# Reshaping a nanobody against KhpA

The target was the RNA-binding protein KhpA from Actinomycetota, possibly a single domain of it, and the binder was a 124-residue nanobody.

Target sequence: MSDLAPRAHAVLAHLCTSIVDHPDEVSIETVVDGDKAVRFDVSVHNEDMGRVIGRRGRVASAIRTVVNAAGSTEGVSCKVEFID

Starting nanobody: QVQLVESGGSLVQPGGSLRLSCAASGRGSNVSATGWFRQAPGKEREFVAAIRRIRGSTNYADSAKGRFTLSRDNTKNTVYLQMNSLKPDDTAVYYCAAAREVYRDSFSYLYAYWGQGTQVTVSS

In silico complex, binder last:
């Protein structure tokens, strides 16, 4: 049963739903992108995209850092893509 | 744990239409793709169709192409299978299934969660 980065997934979900105004519109798709590598594709309500990206991408960068740290504890490289 | 509940199965005449629903429990559930399978009496379970949660890419078995359409409502964690132009050969128990992960180059997902099934009967 494949389940490469469950902690990273949970961290990503928590961060996104805590930041946005429409948490019911937050969706995550886990894409296996290598032996120990995943990419999380994230969709949010269009009014919330600015919140998850932040000025100069600073919020998105912070999310990626925390998610990568969680993935590191699981031995998995994690990328995050915010999908418009 | 993800729980899947199918609904919408019924008896219909040939040429009729049905819409099946697959509702997944809980927000934030780790579901990246949802698929429909069916099993007729005395036959092996066969793939019908699947849809990715965000990218929305669909894949249909040849028997379903042109007649069945998948759609999704991620805010309700629900996937719909619209079945048109139904034939007696479509008679089966239809199962919803969900994969935690998808792959960039494959629609052959590992389906970790399965519903109980809903009966579709197409009979004159």
């Amino acid at each position: 049963m494949s389940d490469l980065a469950p902690r990273a997934h949970a961290v990503l979900a928590h961060l996104c739903t805590s930041i946005v105004d429409h948490p019911d519109e937050v969706s995550i798709e886990t894409v296996v992108d290598g032996d120990k590598a995943v990419r999380f594709d994230v969709s949010v309500h269009n009014e919330d995209m600015g919140r998850v990206i932040g000025r100069r991408g600073r919020v998105a960068s912070a999310i990626r850092t925390v998610v990568n740290a969680a993935g590191s504890t699981e031995g998995v490289s994690c990328k995050v893509e915010f999908i418009d | 744990q993800v729980q899947l509940v199918e609904s919408g199965g019924s008896l219909v005449q040939p040429g009729g239409s049905l819409r099946l629903s697959c509702a997944a429990s809980g927000r934030g559930s780790n579901v990246s793709a949802t698929g429909w399978f069916r099993q007729a009496p005395g036959k092996e379970r066969e793939f019908v169709a699947a849809i990715r949660r965000i990218r929305g890419s669909t894949n249909y078995a040849d028997s379903a192409k042109g007649r069945f359409t998948l759609s999704r409502d991620n805010t309700k964690n629900t996937v719909y299978l619209q079945m048109n132009s139904l034939k007696p050969d479509d008679t089966a128990v239809y199962y919803c299934a969900a994969a935690r992960e998808v792959y960039r180059d494959s629609f052959s997902y590992l389906y970790a969660y399965w519903g109980q099934g809903t009966q579709v009967t197409v009979s004159s």

Residues are numbered sequentially along each chain, without an antibody numbering scheme. All structures and outcomes here are a model's predictions, plausible but not verified by experiment.

The starting design gathered its three binding loops around the target strand running from S27 to D33. CDR1 lay between that strand and the helix carrying target H9. CDR2 reached across to the neighbouring strands around target D41 and I83. CDR3 paired its backbone with target T30 and V32 and also met the target's N-terminus.

Each trial altered the template, meaning the best design so far, and was compared with it. Changes always refer to nanobody residues.

## Trial 1: R104S

R104S, in CDR3, was predicted to destabilize the complex severely. The arginine had formed a salt bridge with target D33, although it also lay near the positive R39. With serine, the model found no reliable placement for the nanobody. A short, neutral side chain cannot replace that charge pair, which probably outweighed any repulsion.

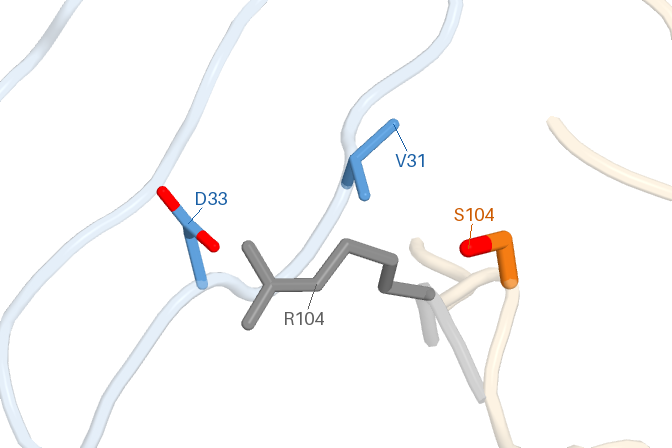
R104S overlaid on the template's pose near target V31 and D33, with the old side chain gray, the new one orange and target residues blue. Dashes in these pictures mark polar contacts in a single prediction; the text counts only contacts that most of the models share.

## Trial 2: I54W

The modelled interface deteriorated sharply with I54W in CDR2. Isoleucine had nestled among target S27, I28, E29, D41, V42, S43 and I83, while its backbone hydrogen-bonded to E29. The variant had no dependable pose, suggesting that tryptophan's broad, rigid rings did not fit this patch.

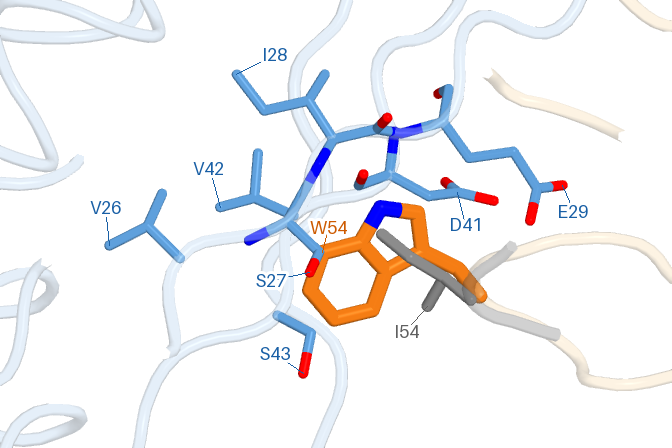
I54W overlaid on the template's pose, with target V26 to E29 and D41 to S43.

## Trial 3: I54T

I54T, at the same CDR2 position, was predicted to impair binding. Threonine gained hydrogen bonds to target S27 and the backbones of E29 and D41, but no longer rested against I28 or V42. Nanobody N30 also lost its packing against target H9. The new polar bonds apparently did not compensate for the smaller hydrophobic surface, and the template kept isoleucine.

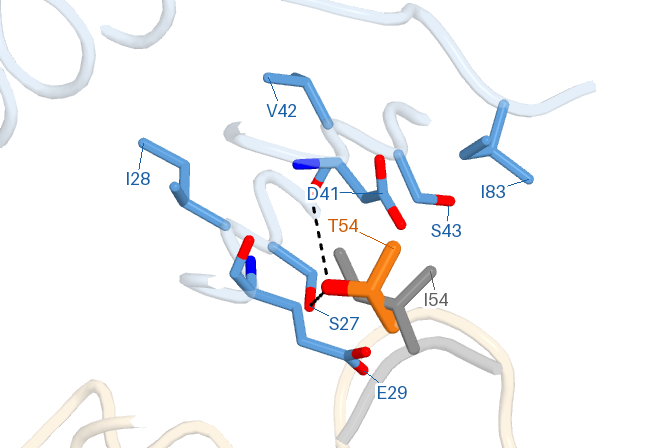
I54T among target S27 to E29, D41 to S43 and I83.

## Trial 4: E101H

With E101H in CDR3, predicted binding was greatly impaired. Glutamate had hydrogen-bonded to target S2 and the backbones of D3 and L4, and leaned against T30 and V32. The variant could not be placed with confidence. Histidine would ease repulsion from D3, but its ring probably could not reproduce the carboxylate's hydrogen bonds.

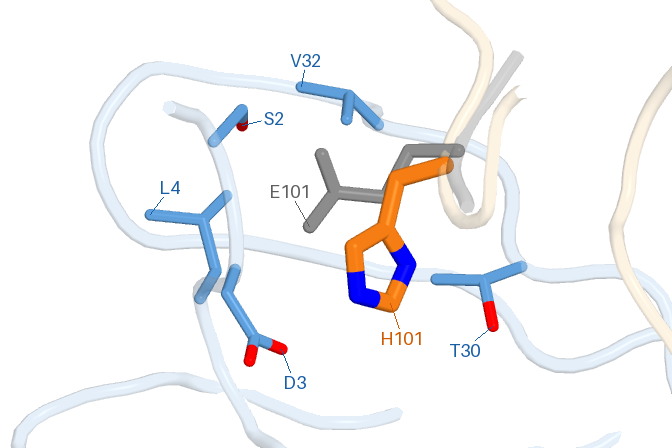
E101H overlaid on the template's pose, with target S2, D3, L4, T30 and V32.

## Trial 5: Y103V

Y103V, also in CDR3, made the modelled interface much worse. Tyrosine had rested against target V32, and with valine the docking became uncertain. Both side chains offer nonpolar surface, so the ring's reach, or its support of the loop, may have been what mattered.

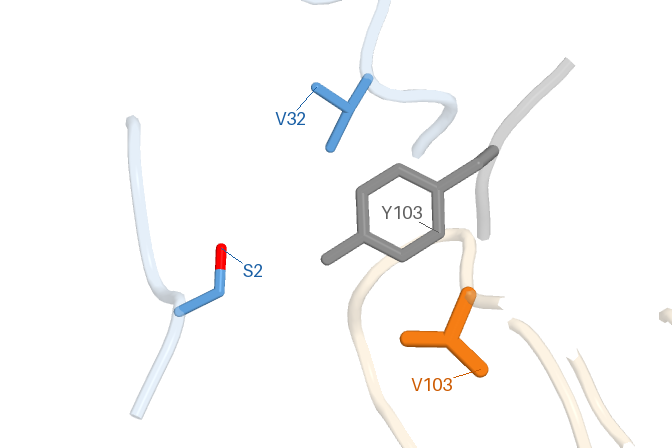
Y103V overlaid on the template's pose near target S2 and V32.

## Trial 6: N30G and R52T

Together, N30G in CDR1 and R52T in CDR2 were predicted to stabilize the complex. Asparagine had hydrogen-bonded to target H9 and arginine had formed a salt bridge with E29; their replacements only grazed those residues. Elsewhere, nanobody R53 gained a hydrogen bond to target S27, and R104 paired its backbone with target V32.

Smaller side chains may have let the loops settle, and removing R52 took a positive charge away from target R39. Neither change was tested alone, so neither can be credited separately. Both entered the template.

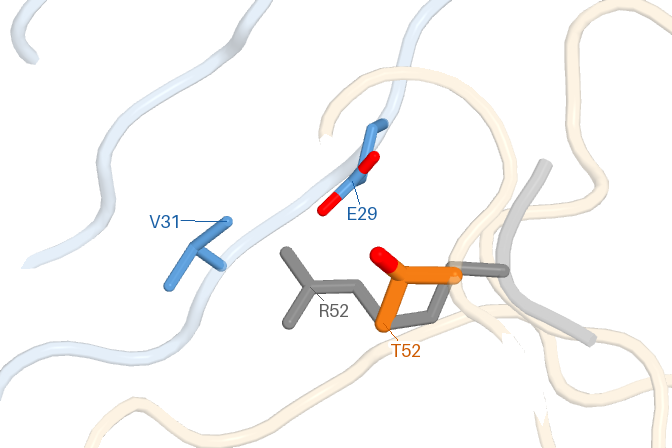
R52T beside target E29 and V31.

## Trial 7: S29N and R55K

Combining S29N in CDR1 with R55K in CDR2 was predicted to destabilize the complex. Asparagine, like serine, made only glancing contact. Lysine kept the backbone hydrogen bond to target E29 and stayed near R39, but lacked arginine's packing against E29 and its salt bridges with D41 and E81.

Nanobody R104 also lost its backbone pairing with target V32, while L110 gained contact with target S2. The missing salt bridges were a plausible cause, though the two changes were not separated. Neither was kept.

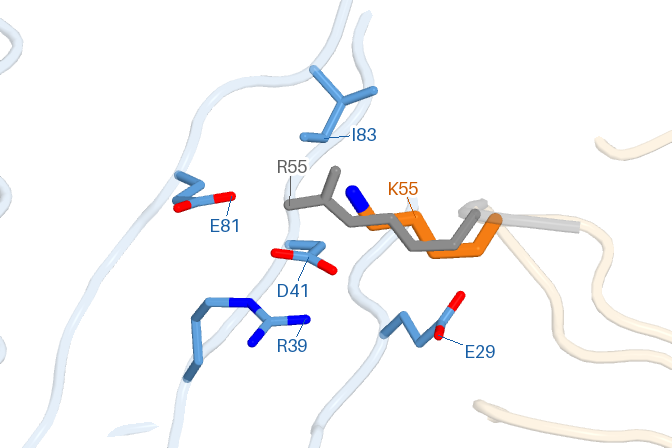
R55K with target E29, R39, D41, E81 and I83.

## Trial 8: G30V

G30V in CDR1 was predicted to impair binding substantially. Glycine had just brushed target H9, and valine left the model without a trustworthy pose. Since asparagine had fitted here in the starting design, the difficulty may have been valine's branching next to the backbone, which restricts loop shape.

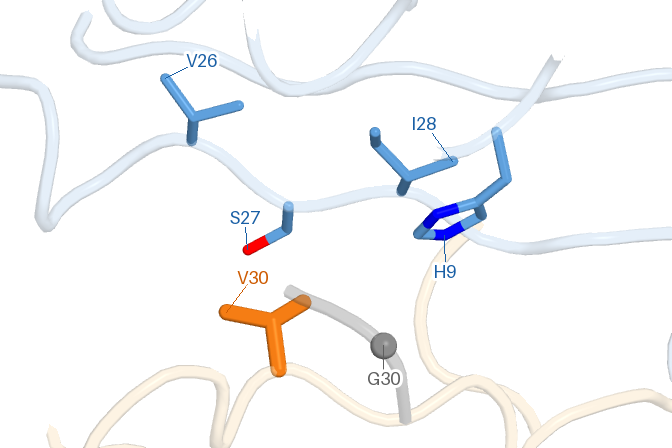
G30V overlaid on the template's pose, with target H9, V26, S27 and I28.

## Trial 9: S29V

The modelled interface improved with S29V in CDR1. Serine had skimmed target H9, V26 and I28, whereas valine sat against A13, V26 and I28. These residues form a nonpolar patch between helix and strand, which probably suited valine better than the polar serine or asparagine. The change was carried forward.

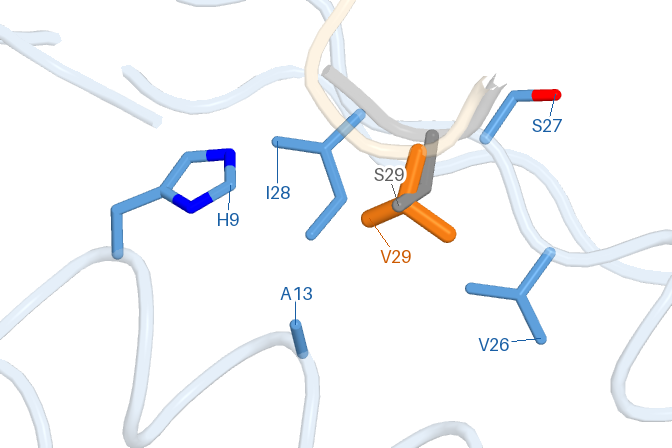
S29V with target H9, A13, V26, S27 and I28.

## Trial 10: R53L and I54M

R53L and I54M, neighbours in CDR2, together caused a large deterioration of the modelled interface. Leucine lost arginine's packing and hydrogen bond with target S27, making a backbone hydrogen bond to E29 instead. Nanobody R55 also stopped resting against target E29.

Methionine met the same target residues as isoleucine, though its flexible chain may have fitted less snugly. Either change, or both, could have been responsible.

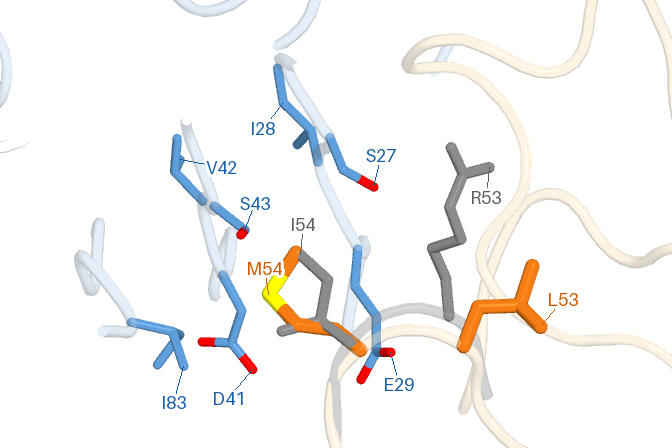
R53L and I54M with target S27 to E29, D41 to S43 and I83.

## Trial 11: S108D

S108D in CDR3 left predicted binding essentially unchanged. Neither serine nor aspartate made lasting contact with the target, so the added charge presumably had little to attract or repel. The template retained serine.

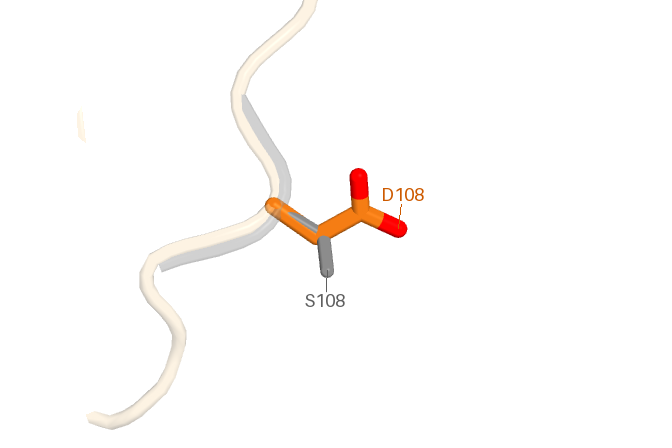
S108D, with no target residue close enough to be drawn.

## Trial 12: R100I

R100I in CDR3 was predicted to destabilize the complex greatly. In the template, arginine lay against target M1 and formed a salt bridge with D3. The isoleucine variant had no reliable pose, perhaps because a shorter, uncharged side chain could not hold the acidic N-terminal segment.

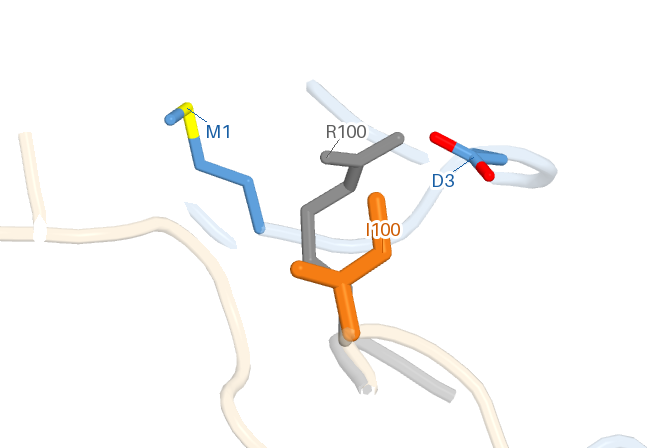
R100I overlaid on the template's pose near target M1 and D3.

## Trial 13: G28T

G28T in CDR1 was predicted to improve binding. Neither residue consistently touched the target. Nanobody V29 gained contact with target S27, while R53 lost its hydrogen bond to that serine. These contacts do not clearly explain the result, although replacing a flexible glycine may have steadied the loop. T28 joined the template.

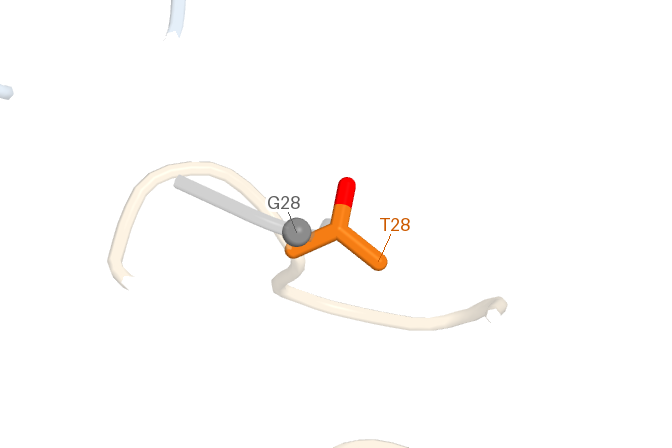
G28T, with no target residue near enough to be shown.

## Trial 14: S32P and R53A

The modelled interface deteriorated markedly when S32P in CDR1 accompanied R53A in CDR2. Serine had touched target E29 and hydrogen-bonded to the backbone of T30, while arginine had leaned on S27. No dependable pose emerged. Proline lacks the hydroxyl and constrains the backbone, and alanine has little reach, so either could have contributed.

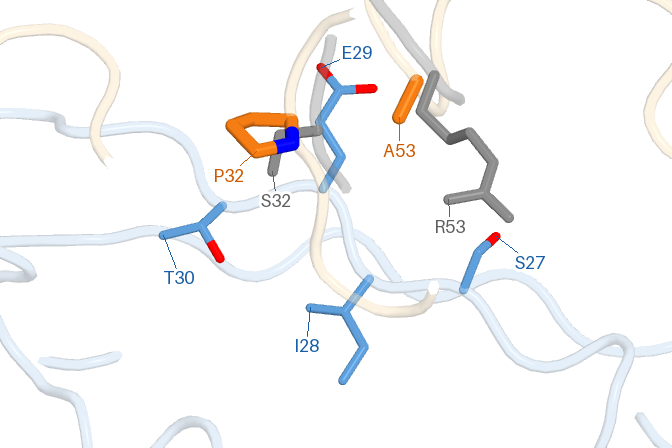
S32P and R53A overlaid on the template's pose, with target S27 to T30.

## Trial 15: S32Y and R53A

Pairing S32Y in CDR1 with R53A in CDR2 was predicted to impair binding severely. The nanobody's position again became uncertain. Tyrosine carries its hydroxyl much farther out than serine and may have crowded target E29 and T30. However, this trial and the previous one shared R53A, so removing arginine's contact with target S27 could explain both.

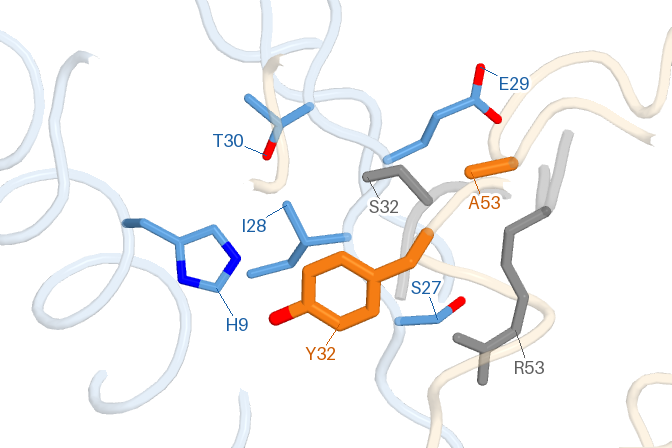
S32Y and R53A overlaid on the template's pose, with target H9 and S27 to T30.

## Trial 16: I54R

I54R in CDR2 was predicted to destabilize the complex strongly. Acidic target E29 and D41 bordered isoleucine's patch, yet arginine yielded no credible pose. Together with the other substitutions here, this suggested that the site favored a compact, branched hydrophobe that filled it closely.

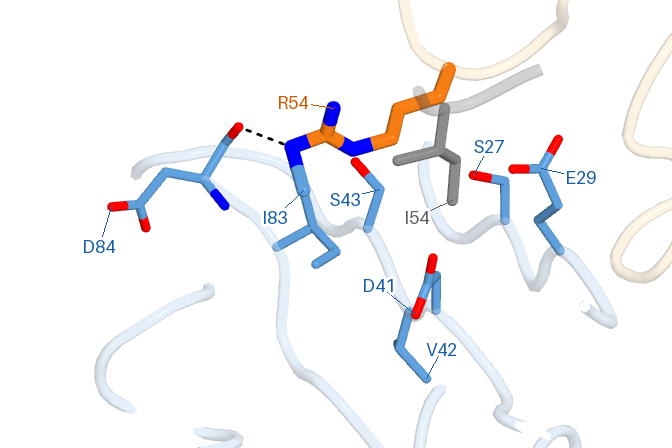
I54R with target S27, E29, D41 to S43, I83 and D84.

## The final design

The best design came from trial 13 and carried G28T, S29V, N30G and R52T. It was predicted to bind far better than the starting nanobody, with a confidently modelled interface.

Final nanobody: QVQLVESGGSLVQPGGSLRLSCAASGRTVGVSATGWFRQAPGKEREFVAAITRIRGSTNYADSAKGRFTLSRDNTKNTVYLQMNSLKPDDTAVYYCAAAREVYRDSFSYLYAYWGQGTQVTVSS

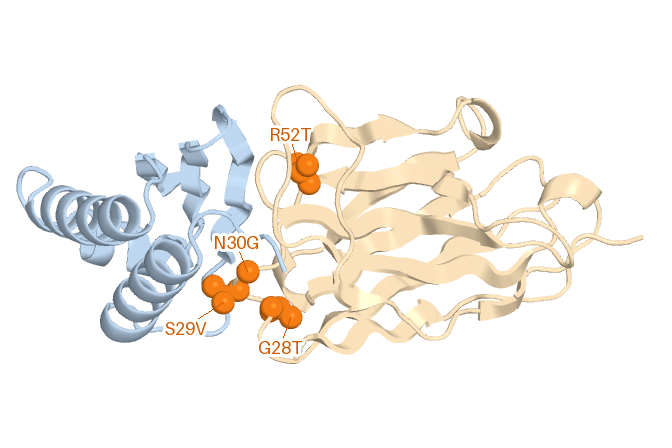
The final complex, with the target pale blue, the nanobody pale orange and side chains that differ from the start as orange spheres.

## What this target wants from a binder

The predictions favor a binder that follows the target's S27 to D33 strand with backbone hydrogen bonds, here from nanobody V29, I54, R55 and V102. They also favor well-fitted hydrophobic side chains: valine at 29 against target A13, V26 and I28, isoleucine at 54 across the strands, and tyrosine at 103 over target V32.

Arginines at 100 and 104 were preferred opposite target D3 and D33, as was glutamate at 101 against the N-terminal backbone. Nanobody S32, R53 and R55, the last paired with target D41, also seem worth keeping, though they were only altered in combination. Threonine at 28 helped without direct contact, and glycine at 30 with threonine at 52 helped as a pair.

The predictions argue against bulky, polar or charged residues at 54, valine at 30 or 103, histidine at 101, and neutral replacements for the arginines at 100 and 104.